# Reading an Antibody Interface on an HTH Cro/C1-Type Domain

The target is an HTH cro/C1-type domain-containing protein.

Target sequence: MTLATRLKERRKELKMTQVTLAELTGVSQQAINRIESGVISRPRYLLEISVALDCDPNWLLHGSQNDKKA

Starting binder, an antibody Fv with a heavy chain (HC) and a light chain (LC), each numbered sequentially: VH: QVQLQQSGPGLVKPSQTLSLTCGISGDSVSSSRTWWNWLRQSPSRGLEWLGRTFGGSSPGNDYAVSMKSRITINPDTSRNQFSLQLNSVTPEDTAVYYCARERVGRYEGDVNGLAVWGRGTLVTVSS VL: QSVLTQPPSASGTPGQRVTISCSGSSSNIGGWEVNWYQQVPGKPPKLLIYYNNRRPSGVSDRFSGSKSGTSASLAISGLQSEDEADYYCEAFDGDSEAEVFGGGTKLTVL

Predicted complex (target, then binder):
Amino acid sequence: MTLATRLKERRKELKMTQVTLAELTGVSQQAINRIESGVISRPRYLLEISVALDCDPNWLLHGSQNDKKA
Amino acid sequence: QVQLQQSGPGLVKPSQTLSLTCGISGDSVSSSRTWWNWLRQSPSRGLEWLGRTFGGSSPGNDYAVSMKSRITINPDTSRNQFSLQLNSVTPEDTAVYYCARERVGRYEGDVNGLAVWGRGTLVTVSS
Amino acid sequence: QSVLTQPPSASGTPGQRVTISCSGSSSNIGGWEVNWYQQVPGKPPKLLIYYNNRRPSGVSDRFSGSKSGTSASLAISGLQSEDEADYYCEAFDGDSEAEVFGGGTKLTVL
């Protein structure tokens, strides 16, 4: 799984649209869309996004050995 | 245990604003991973979702497309409640209105979905 | 018209198994989890199934849910008279960015 897929799946688990996540984080909806489409691999505001998504920022960015425990 | 107490007038005149409140006991309106929903039900339209606000310090809102031009849902942390305002009502807005609490995120031990409902408020829109 | 399609009615006799279908699309059931609600007249809906097939505490294991493709199903085994109620399916729709419901199924226990 990629950063793009993890972010999208976690956002959907919380029933958030990209617009809602943008509202909660102060990040533009366009920036969230660029992350979810794979255009951005190292996003600004990773910590703000991970807080809004209630997940580990390292899991969000890298995925790998630790699951996304809230 | 979480409970929801609805209040507001049961009769509203056409073109006026329908205003309802949903008080929360046993939880906080700012509780994380929680959506606070408004719905309504009528014989002609069935069960209809109107919108919701996300708990936390910065609210995020989702509204039904058919309602976006007329609806506002606001949390009130000082009174631990959330409100519905629906502008420019017509008789087609006559329904039983419900508030409901929705937990999200798939955490162990949490029930997701609309698990806690208010008792409902019949609102009649009539001259 | 409701976004999700349910049969308007269903029936069975005590002890039978009854299923209630819920048909949607790729934008809702195909991509999002399905919940089910039971409603007895005069009361608000009660959550019966969430995340396609999970039961809240206090809901009988006679109720089960499943999902395949863009359709979902609620099954009630060992039908009892108190199961007579309206049943609704629900899912988020990613295209409309809204929760959508079925039109409801009135279950009669004969």
């Amino acid at each position: 799984m990629t950063l793009a897929t993890r972010l999208k799946e976690r956002r959907k688990e919380l029933k958030m649209t990209q617009v809602t996540l943008a509202e909660l984080t102060g990040v533009s909806q366009q920036a969230i869309n660029r992350i979810e489409s794979g255009v951005i691999s190292r996003p600004r505001y990773l910590l703000e996004i991970s807080v809004a998504l209630d997940c580990d920022p390292n899991w969000l960015l890298h995925g790998s050995q630790n699951d996304k425990k809230a | 245990q979480v409970q929801l107490q609805q209040s507001g007038p049961g009769l509203v005149k056409p073109s006026q604003t329908l205003s309802l409140t949903c008080g929360i006991s046993g939880d906080s309106v700012s509780s994380s991973r929680t959506w606070w929903n408004w719905l309504r039900q009528s014989p002609s339209r069935g069960l209809e979702w109107l919108g919701r606000t996300f708990g936390g310090s910065s609210p995020g809102n989702d509204y039904a497309v058919s309602m976006k031009s007329r609806i506002t849902i606001n949390p009130d942390t000082s009174r631990n409640q959330f409100s519905l305002q629906l502008n420019s009502v017509t008789p087609e807005d006559t329904a039983v209105y419900y508030c409901a609490r929705e937990r999200v995120g798939r955490y162990e031990g949490d029930v997701n979905g609309l698990a806690v409902w208010g008792r409902g408020t019949l609102v009649t829109v009539s001259s | 018209q409701s976004v999700l399609t349910q049969p308007p009615s269903a029936s069975g006799t005590p002890g039978q198994r009854v299923t209630i279908s819920c048909s949607g699309s790729s934008s809702n059931i195909g991509g999002w989890e399905v919940n089910w609600y039971q409603q007895v007249p005069g009361k608000p809906p009660k959550l019966l199934i969430y995340y396609n097939n999970r039961r809240p505490s206090g809901v009988s294991d006679r109720f089960s849910g499943s999902k395949s493709g863009t359709s979902a199903s609620l099954a009630i085994s060992g039908l009892q008279s108190e199961d007579e109620a309206d049943y609704y399916c629900e899912a988020f729709d990613g295209d409309s960015e809204a929760e959508v419901f079925g039109g409801g199924t009135k279950l009669t226990v004969l």

Every structure and verdict here is a structure prediction model's opinion, not a laboratory measurement.

## The HC CDR-H3 loop and LC CDR-L1

For binding to the target, is the variant with HC V104K and LC N35R an upgrade or a downgrade? A downgrade, by prediction. HC V104 sits in CDR-H3 and rests against the target's L14 and K15, while LC N35, in CDR-L1, only grazes K15. The model finds no settled placement for the variant. Both substitutions bring positive charge towards a lysine, so repulsion is a likely reason, but the pair can't be split. The starting design stays the best design so far.

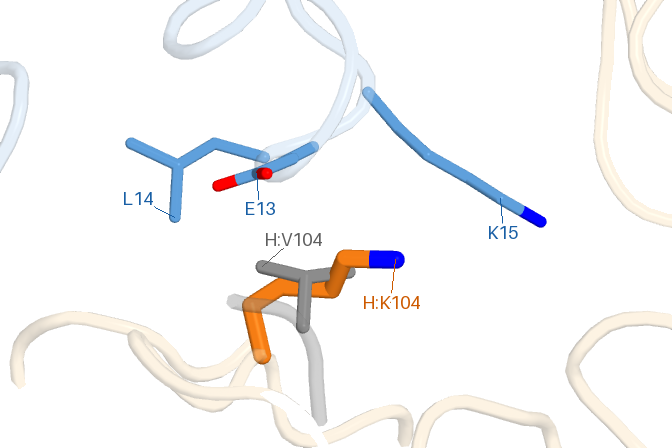
HC V104K, with the old side chain gray, the new one orange and the target's E13, L14 and K15 blue; the variant is laid onto the earlier design's pose. In every panel, a dashed line is a polar contact in that particular model; the text goes by what most predictions agree on, which may be fewer bonds.

Any predicted binding benefit from HC V104S plus HC Y107D? None; the pair is a liability. HC V104 again gives up its greasy contact with L14 and K15. HC Y107, further along CDR-H3, starts with hydrogen bonds to the target's R10 and D54, including one from its side chain to D54's backbone. The variant's own contacts can't be read with confidence. An aspartate near the target's D54 may be repelled, though serine could share the blame. Nothing is carried forward.

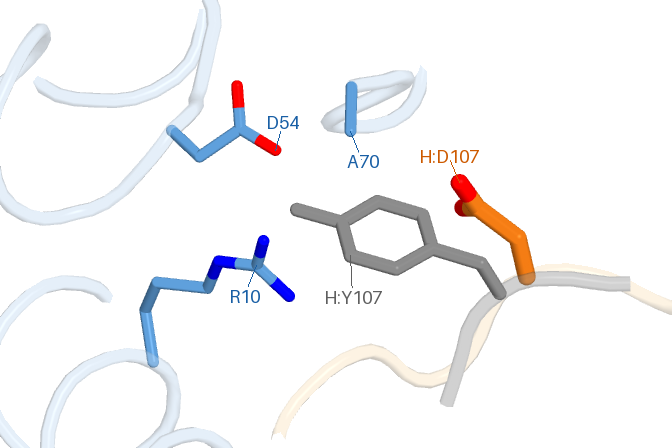
HC Y107D near the target's R10, D54 and A70, with the variant laid onto the earlier design's pose.

Does the LC G31D variant bind the target less well than the best design so far? No, it is predicted to bind better. Residue 31 is in CDR-L1, where the glycine's backbone hydrogen-bonds to the target's K12. The aspartate keeps that bond and adds a salt bridge to the same lysine. This substitution stands alone, so the gain is its own, and opposite charges meeting is the probable cause. LC G31D becomes part of the best design so far.

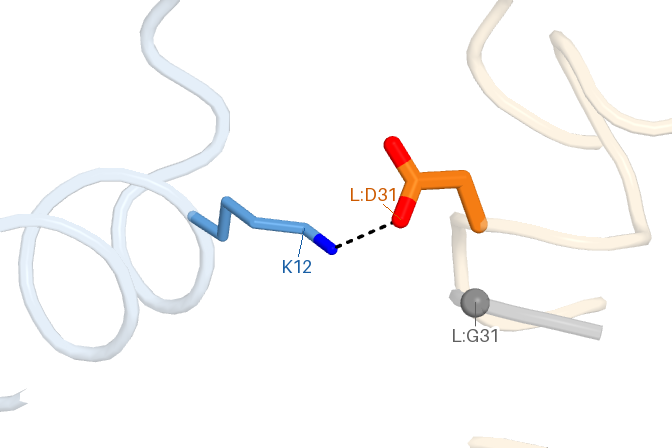
LC G31D beside the target's K12.

## HC Y107, LC Y51 and LC E97

With HC Y107F alone, is the variant an upgrade or a downgrade? A predicted downgrade. The tyrosine hydrogen-bonds to the target's R10 and D54 and lies against R10 and K69. The phenylalanine keeps only the contact with K69. Elsewhere, HC G105 loses its backbone hydrogen bond to R10, and HC R33 ends up near R10, like charge beside like. Only a hydroxyl has been removed, so its polar bonds probably matter here. The tyrosine stays.

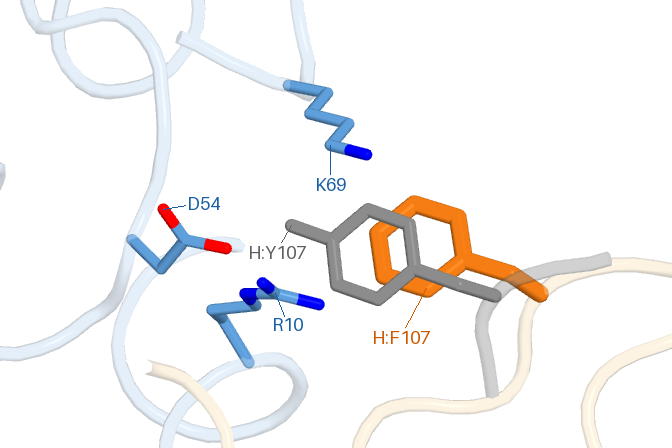
HC Y107F near the target's R10, D54 and K69.

Any benefit from LC Y51K? None is predicted; it binds less well. LC Y51, in CDR-L2, just brushes the target's E13. On charge alone, a lysine looks promising beside a glutamate, yet this one holds no steady contact. HC R106 does gain a salt bridge with E13, but HC Y107 and HC G105 lose their hydrogen bonds to R10. That exchange looks unfavorable, although the contacts don't show why a change at LC 51 should cause it. The best design so far is unchanged.

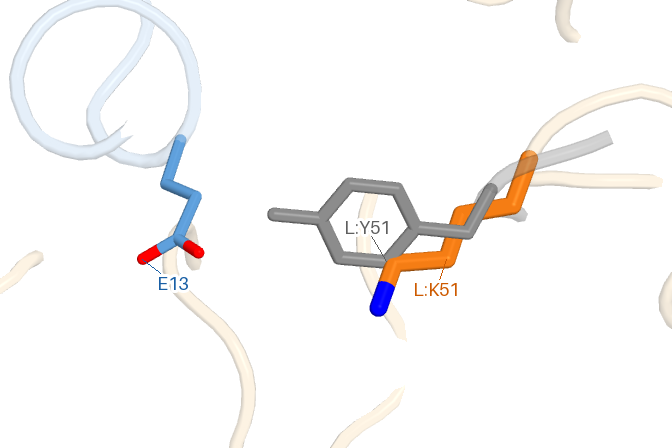
LC Y51K near the target's E13.

Does the LC E97R variant bind less well than the best design so far? Yes, far less well, the model expects. LC E97, in CDR-L3, leans on the target's T17. The arginine only skims T20, and the whole binder shifts. HC R33 loses its salt bridge with D54, HC W35 loses its hydrogen bond to L14's backbone, and HC R52 moves close to K15, positive near positive. In this pose the arginine finds no acidic partner, which may be why nothing repays the losses. The glutamate stays.

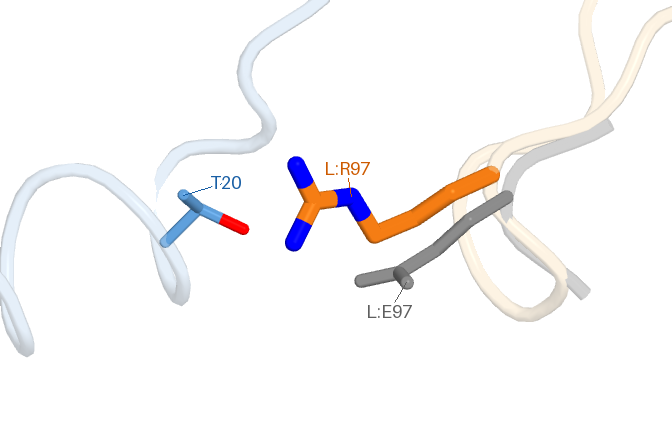
LC E97R near the target's T20, with the old binder laid onto the new pose.

## The HC CDR-H2 loop and its neighbours

Are HC S58I and HC G60K together an upgrade or a downgrade? Neither; the model calls it a sideways move. Both residues are in CDR-H2. HC S58 touches the target's L24 and hydrogen-bonds to its backbone, and HC G60 sits lightly by E23 and L24. After a shift in pose, the isoleucine lies against L14 and D54, and the lysine's side chain bonds to L14's backbone. HC R33, however, loses its salt bridge with D54. Gains and losses seem to cancel, and neither substitution is kept.

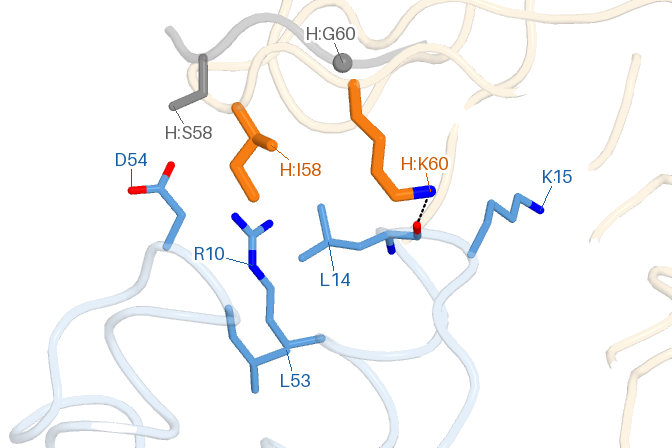
HC S58I and HC G60K near the target's R10, L14, K15, L53 and D54, with the old binder laid onto the new pose.

Any binding benefit from LC W32D with LC N35Q? No; a large loss is predicted. LC W32, in CDR-L1, spreads its rings over the target's K12, and LC N35 is only marginally in contact with K15. The variant has no trustworthy pose. An aspartate could attract K12 by charge, but it can't replace the tryptophan's broad surface, and that is the likelier problem. The pairing leaves some doubt. Both original residues remain.

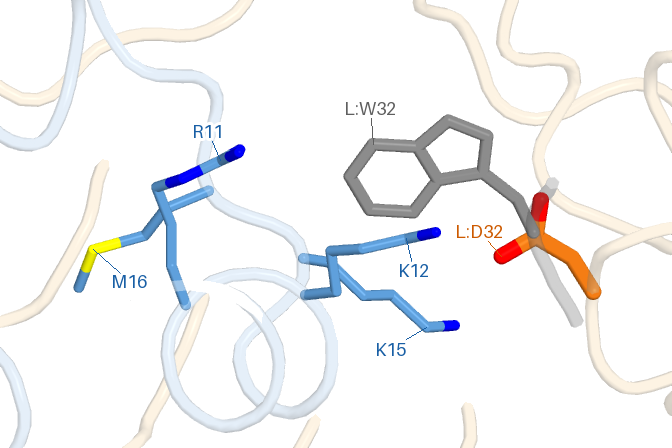
LC W32D near the target's R11, K12, K15 and M16.

Does the variant with HC F54G and HC Y107F bind less well than the best design so far? Yes, far less well by prediction. HC F54, in CDR-H2, sets its ring against the target's M16 and L24, and glycine has no side chain to do that. HC Y107F already lost ground alone, in the same background, but by a smaller margin. So HC F54G probably adds harm of its own, though the model can't place the variant reliably. Neither is carried forward.

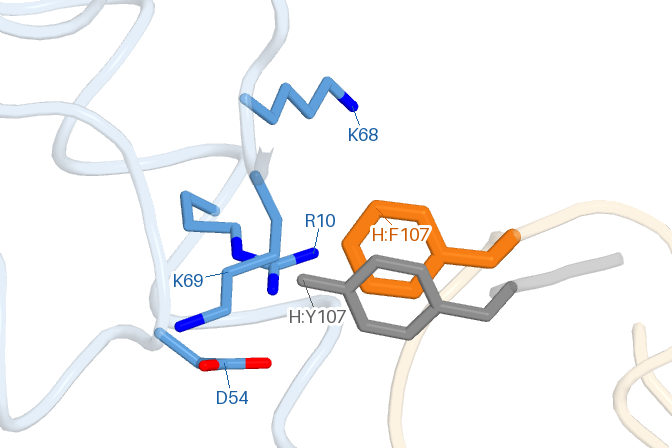
HC Y107F near the target's R10, D54, K68 and K69, with the variant laid onto the earlier design's pose.

## HC G105 and the edges of the light chain

Is the variant with HC G105F and LC E33A an upgrade or a downgrade? A steep downgrade, the model predicts. HC G105 works through its backbone, with hydrogen bonds to the target's R10 and E13. LC E33, in CDR-L1, is at the fringe, close to K15. No dependable new pose emerges. A bulky ring may not fit where a glycine lies so close to the target, but the alanine also removes an acid near a lysine, so the blame stays shared. The glycine and glutamate stay.

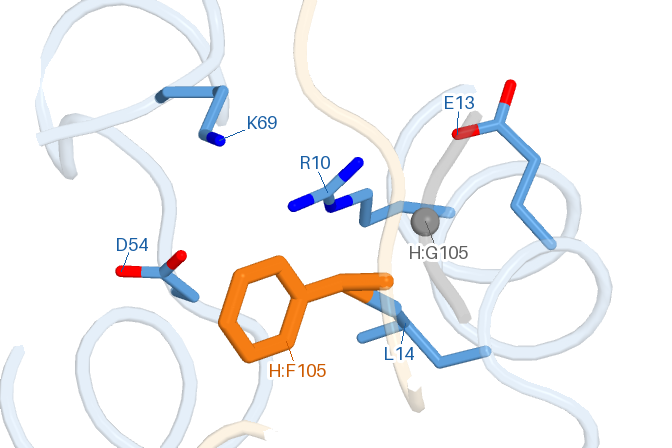
HC G105F near the target's R10, E13, L14, D54 and K69.

Any benefit from HC V104Y, HC G105Q and LC D31A in one step? None; a large predicted loss. The three positions supply a greasy contact with the target's L14 and K15, backbone bonds to R10 and E13, and a salt bridge with K12. The new contacts are too uncertain to describe. Two larger side chains in CDR-H3 may crowd the surface, and alanine can't form the salt bridge. The step doesn't show which matters most, and all three are dropped.

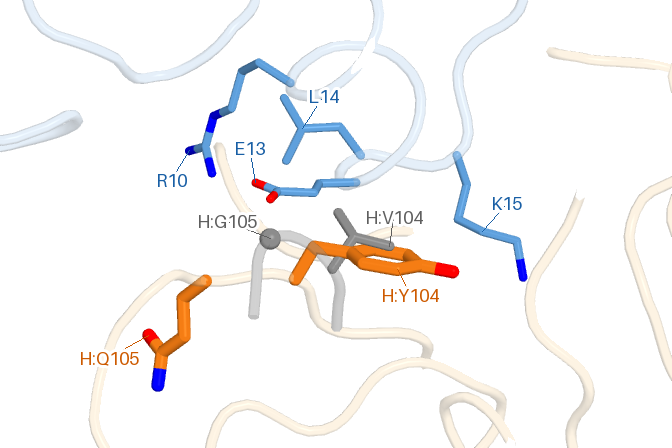
HC V104Y and HC G105Q near the target's R10, E13, L14 and K15, with the variant laid onto the earlier design's pose.

Does the variant with HC R33N and HC G60V bind less well than the best design so far? Yes, much less well, according to the prediction. HC R33, in CDR-H1, forms a salt bridge with the target's D54, while HC G60 has slight contact with E23 and L24. The model doesn't settle on a pose. Asparagine carries no charge, so losing the salt bridge is a reasonable suspicion, but this step can't clear the valine. Both are left behind.

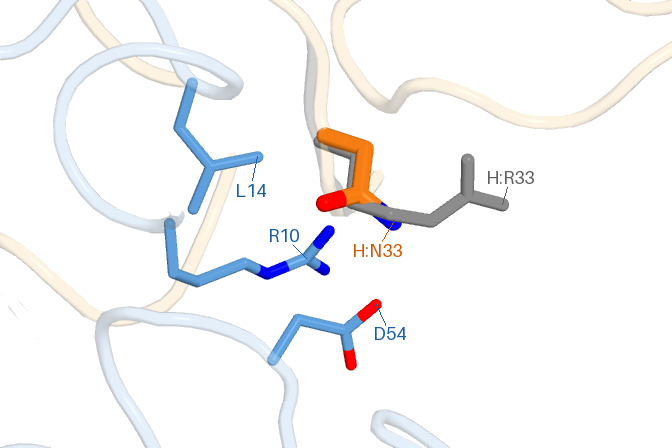
HC R33N near the target's R10, L14 and D54, with the variant laid onto the earlier design's pose.

## HC CDR-H2 beside LC Q33 and HC CDR-H3

Are HC F54W, HC N61L and HC R106H together an upgrade or a downgrade? An upgrade, by prediction. The tryptophan keeps the phenylalanine's contacts with the target's M16 and L24 and adds L14. HC L61, where asparagine merely skirted E23, now makes a backbone hydrogen bond to it. HC H106 still touches E13, as the arginine did. The larger aromatic surface may help, but the three arrive together and none can claim the credit. All three join the best design so far.

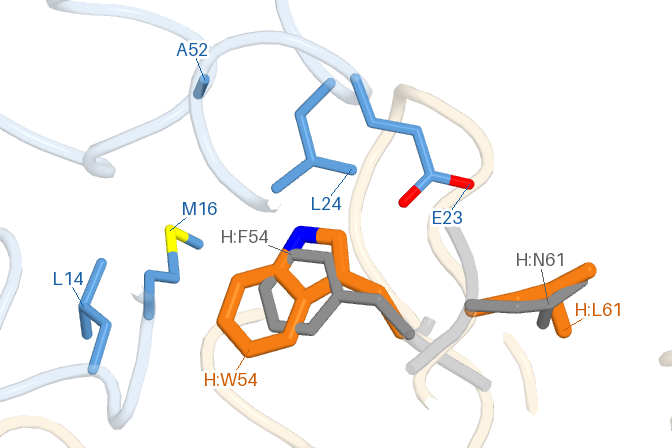
HC F54W and HC N61L near the target's L14, M16, E23, L24 and A52.

Any benefit from HC G60V with LC E33Q? Yes, a predicted benefit. The valine rests on the target's E23 and L24, where glycine made little contact. The glutamine stays against K15, as the glutamate did, and its side chain gains a hydrogen bond to K12's backbone. HC W54 does lose its contact with L14. A greasy side chain beside a leucine is a sensible match, though the gain belongs to the pair. Both are carried forward.

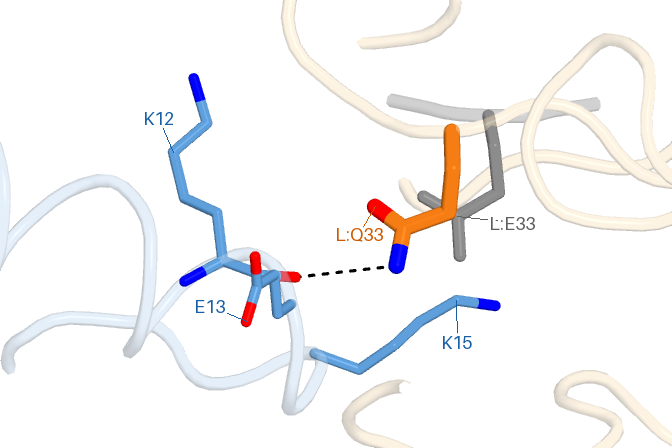
LC E33Q near the target's K12, E13 and K15.

Does the variant with HC E102I, HC G105P and HC Y107F bind less well than the best design so far? Yes, far less well, it is predicted. In CDR-H3, HC E102 trades a salt bridge with the target's K15 for plain contact. HC P105 loses the backbone bond to E13, and HC F107 keeps no steady contact at all. New hydrogen bonds from HC H106 to D54, HC N112 to E13's backbone and LC E97 to T17 don't appear to compensate. Losing a charge pair and a hydroxyl together probably hurts, but the shares are unknown. None is kept.

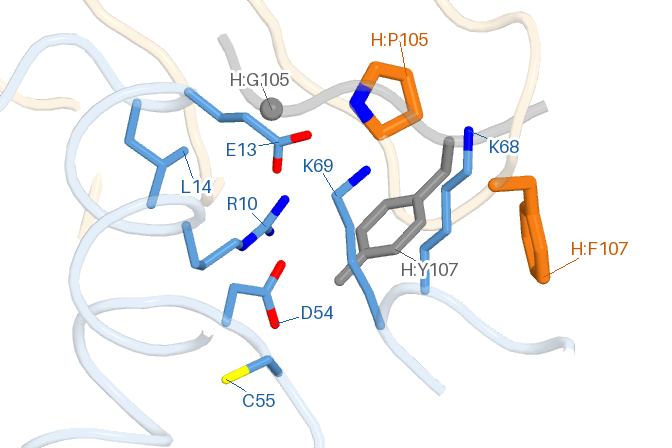
HC Y107F and HC G105P near the target's R10, E13, L14, D54, C55, K68 and K69.

## HC R52, LC W32 and the far side of CDR-L3

Is the variant with HC R52W and LC W32F an upgrade or a downgrade? A severe downgrade, by prediction. HC R52, in CDR-H2, uses its side chain to hydrogen-bond to the backbone of the target's K15. LC W32 covers K12 and K15. The variant's pose is unresolved. Phenylalanine is aromatic but smaller, so it may cover less of the lysines; the lost arginine may matter as much. Both original residues stay.

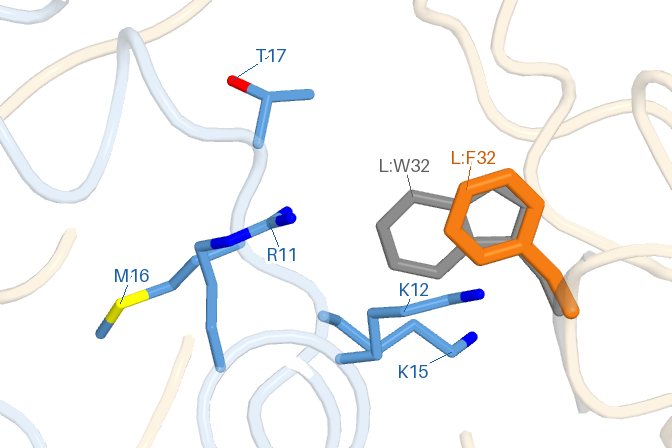
LC W32F near the target's R11, K12, K15, M16 and T17, with the variant laid onto the earlier design's pose.

Any benefit from HC H106F with LC E97R? Yes, the model predicts better binding. HC 106 is peripheral both ways: the histidine is just within reach of the target's R10, the phenylalanine of E13. LC R97 leaves T17 but hydrogen-bonds to T20 and forms a salt bridge with E23. The same arginine failed earlier, when it reached no acid, so finding E23 is the likely difference. Still, the two substitutions come together, in a changed background. Both are kept.

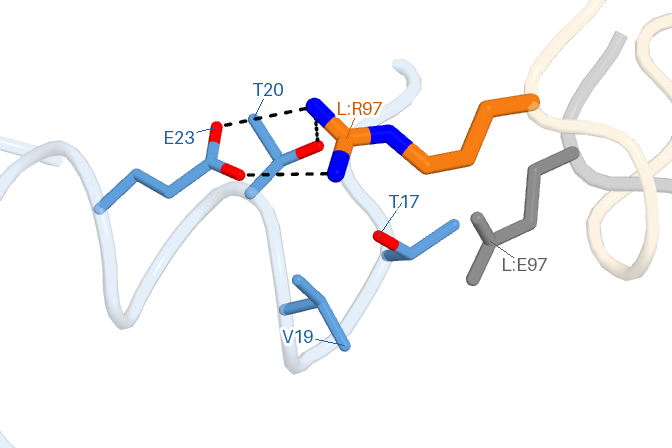
LC E97R near the target's T17, V19, T20 and E23.

This last variant is the best design overall, predicted to be far better than the start. It carries HC F54W, G60V, N61L and R106F, with LC G31D, E33Q and E97R.

Final design: VH: QVQLQQSGPGLVKPSQTLSLTCGISGDSVSSSRTWWNWLRQSPSRGLEWLGRTWGGSSPVLDYAVSMKSRITINPDTSRNQFSLQLNSVTPEDTAVYYCARERVGFYEGDVNGLAVWGRGTLVTVSS VL: QSVLTQPPSASGTPGQRVTISCSGSSSNIGDWQVNWYQQVPGKPPKLLIYYNNRRPSGVSDRFSGSKSGTSASLAISGLQSEDEADYYCEAFDGDSRAEVFGGGTKLTVL

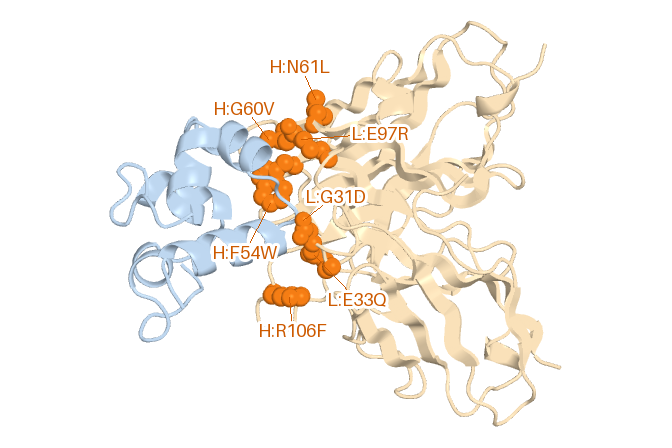
The whole final complex, target pale blue and binder pale orange, with the side chains that differ from the start shown as orange spheres.

## What this target wants from a binder

The predictions favor acids facing the target's lysines. LC D31 is the clearest case because it was tested alone, although its salt bridge with K12 is absent from the final contacts, where only the backbone bond remains. HC E102, LC E90 and LC E99 all pair with K15; only HC E102 was changed, and in company.

HC 107 wants a tyrosine: losing the hydroxyl alone costs predicted binding. HC 105 looks best as glycine, since phenylalanine, glutamine and proline all appear in much weaker variants, each with partners. HC 104 seems to want a modest greasy side chain; lysine, serine and tyrosine all sit in losing groups.

Broad aromatics suit LC 32 over K12 and K15, and HC 54 over M16 and L24. HC V60 adds greasy contact with L24, but it appears in one losing pair and one winning pair, so its value is unsettled. HC R33, facing D54, and HC R52, reaching K15's backbone, are probably worth keeping.

An arginine at LC 97 looks useful only when it can reach E23. Avoid adding positive charge near K15, removing the large aromatics, or filling the space at HC 105. A matching charge is no guarantee either, as LC Y51K shows beside E13.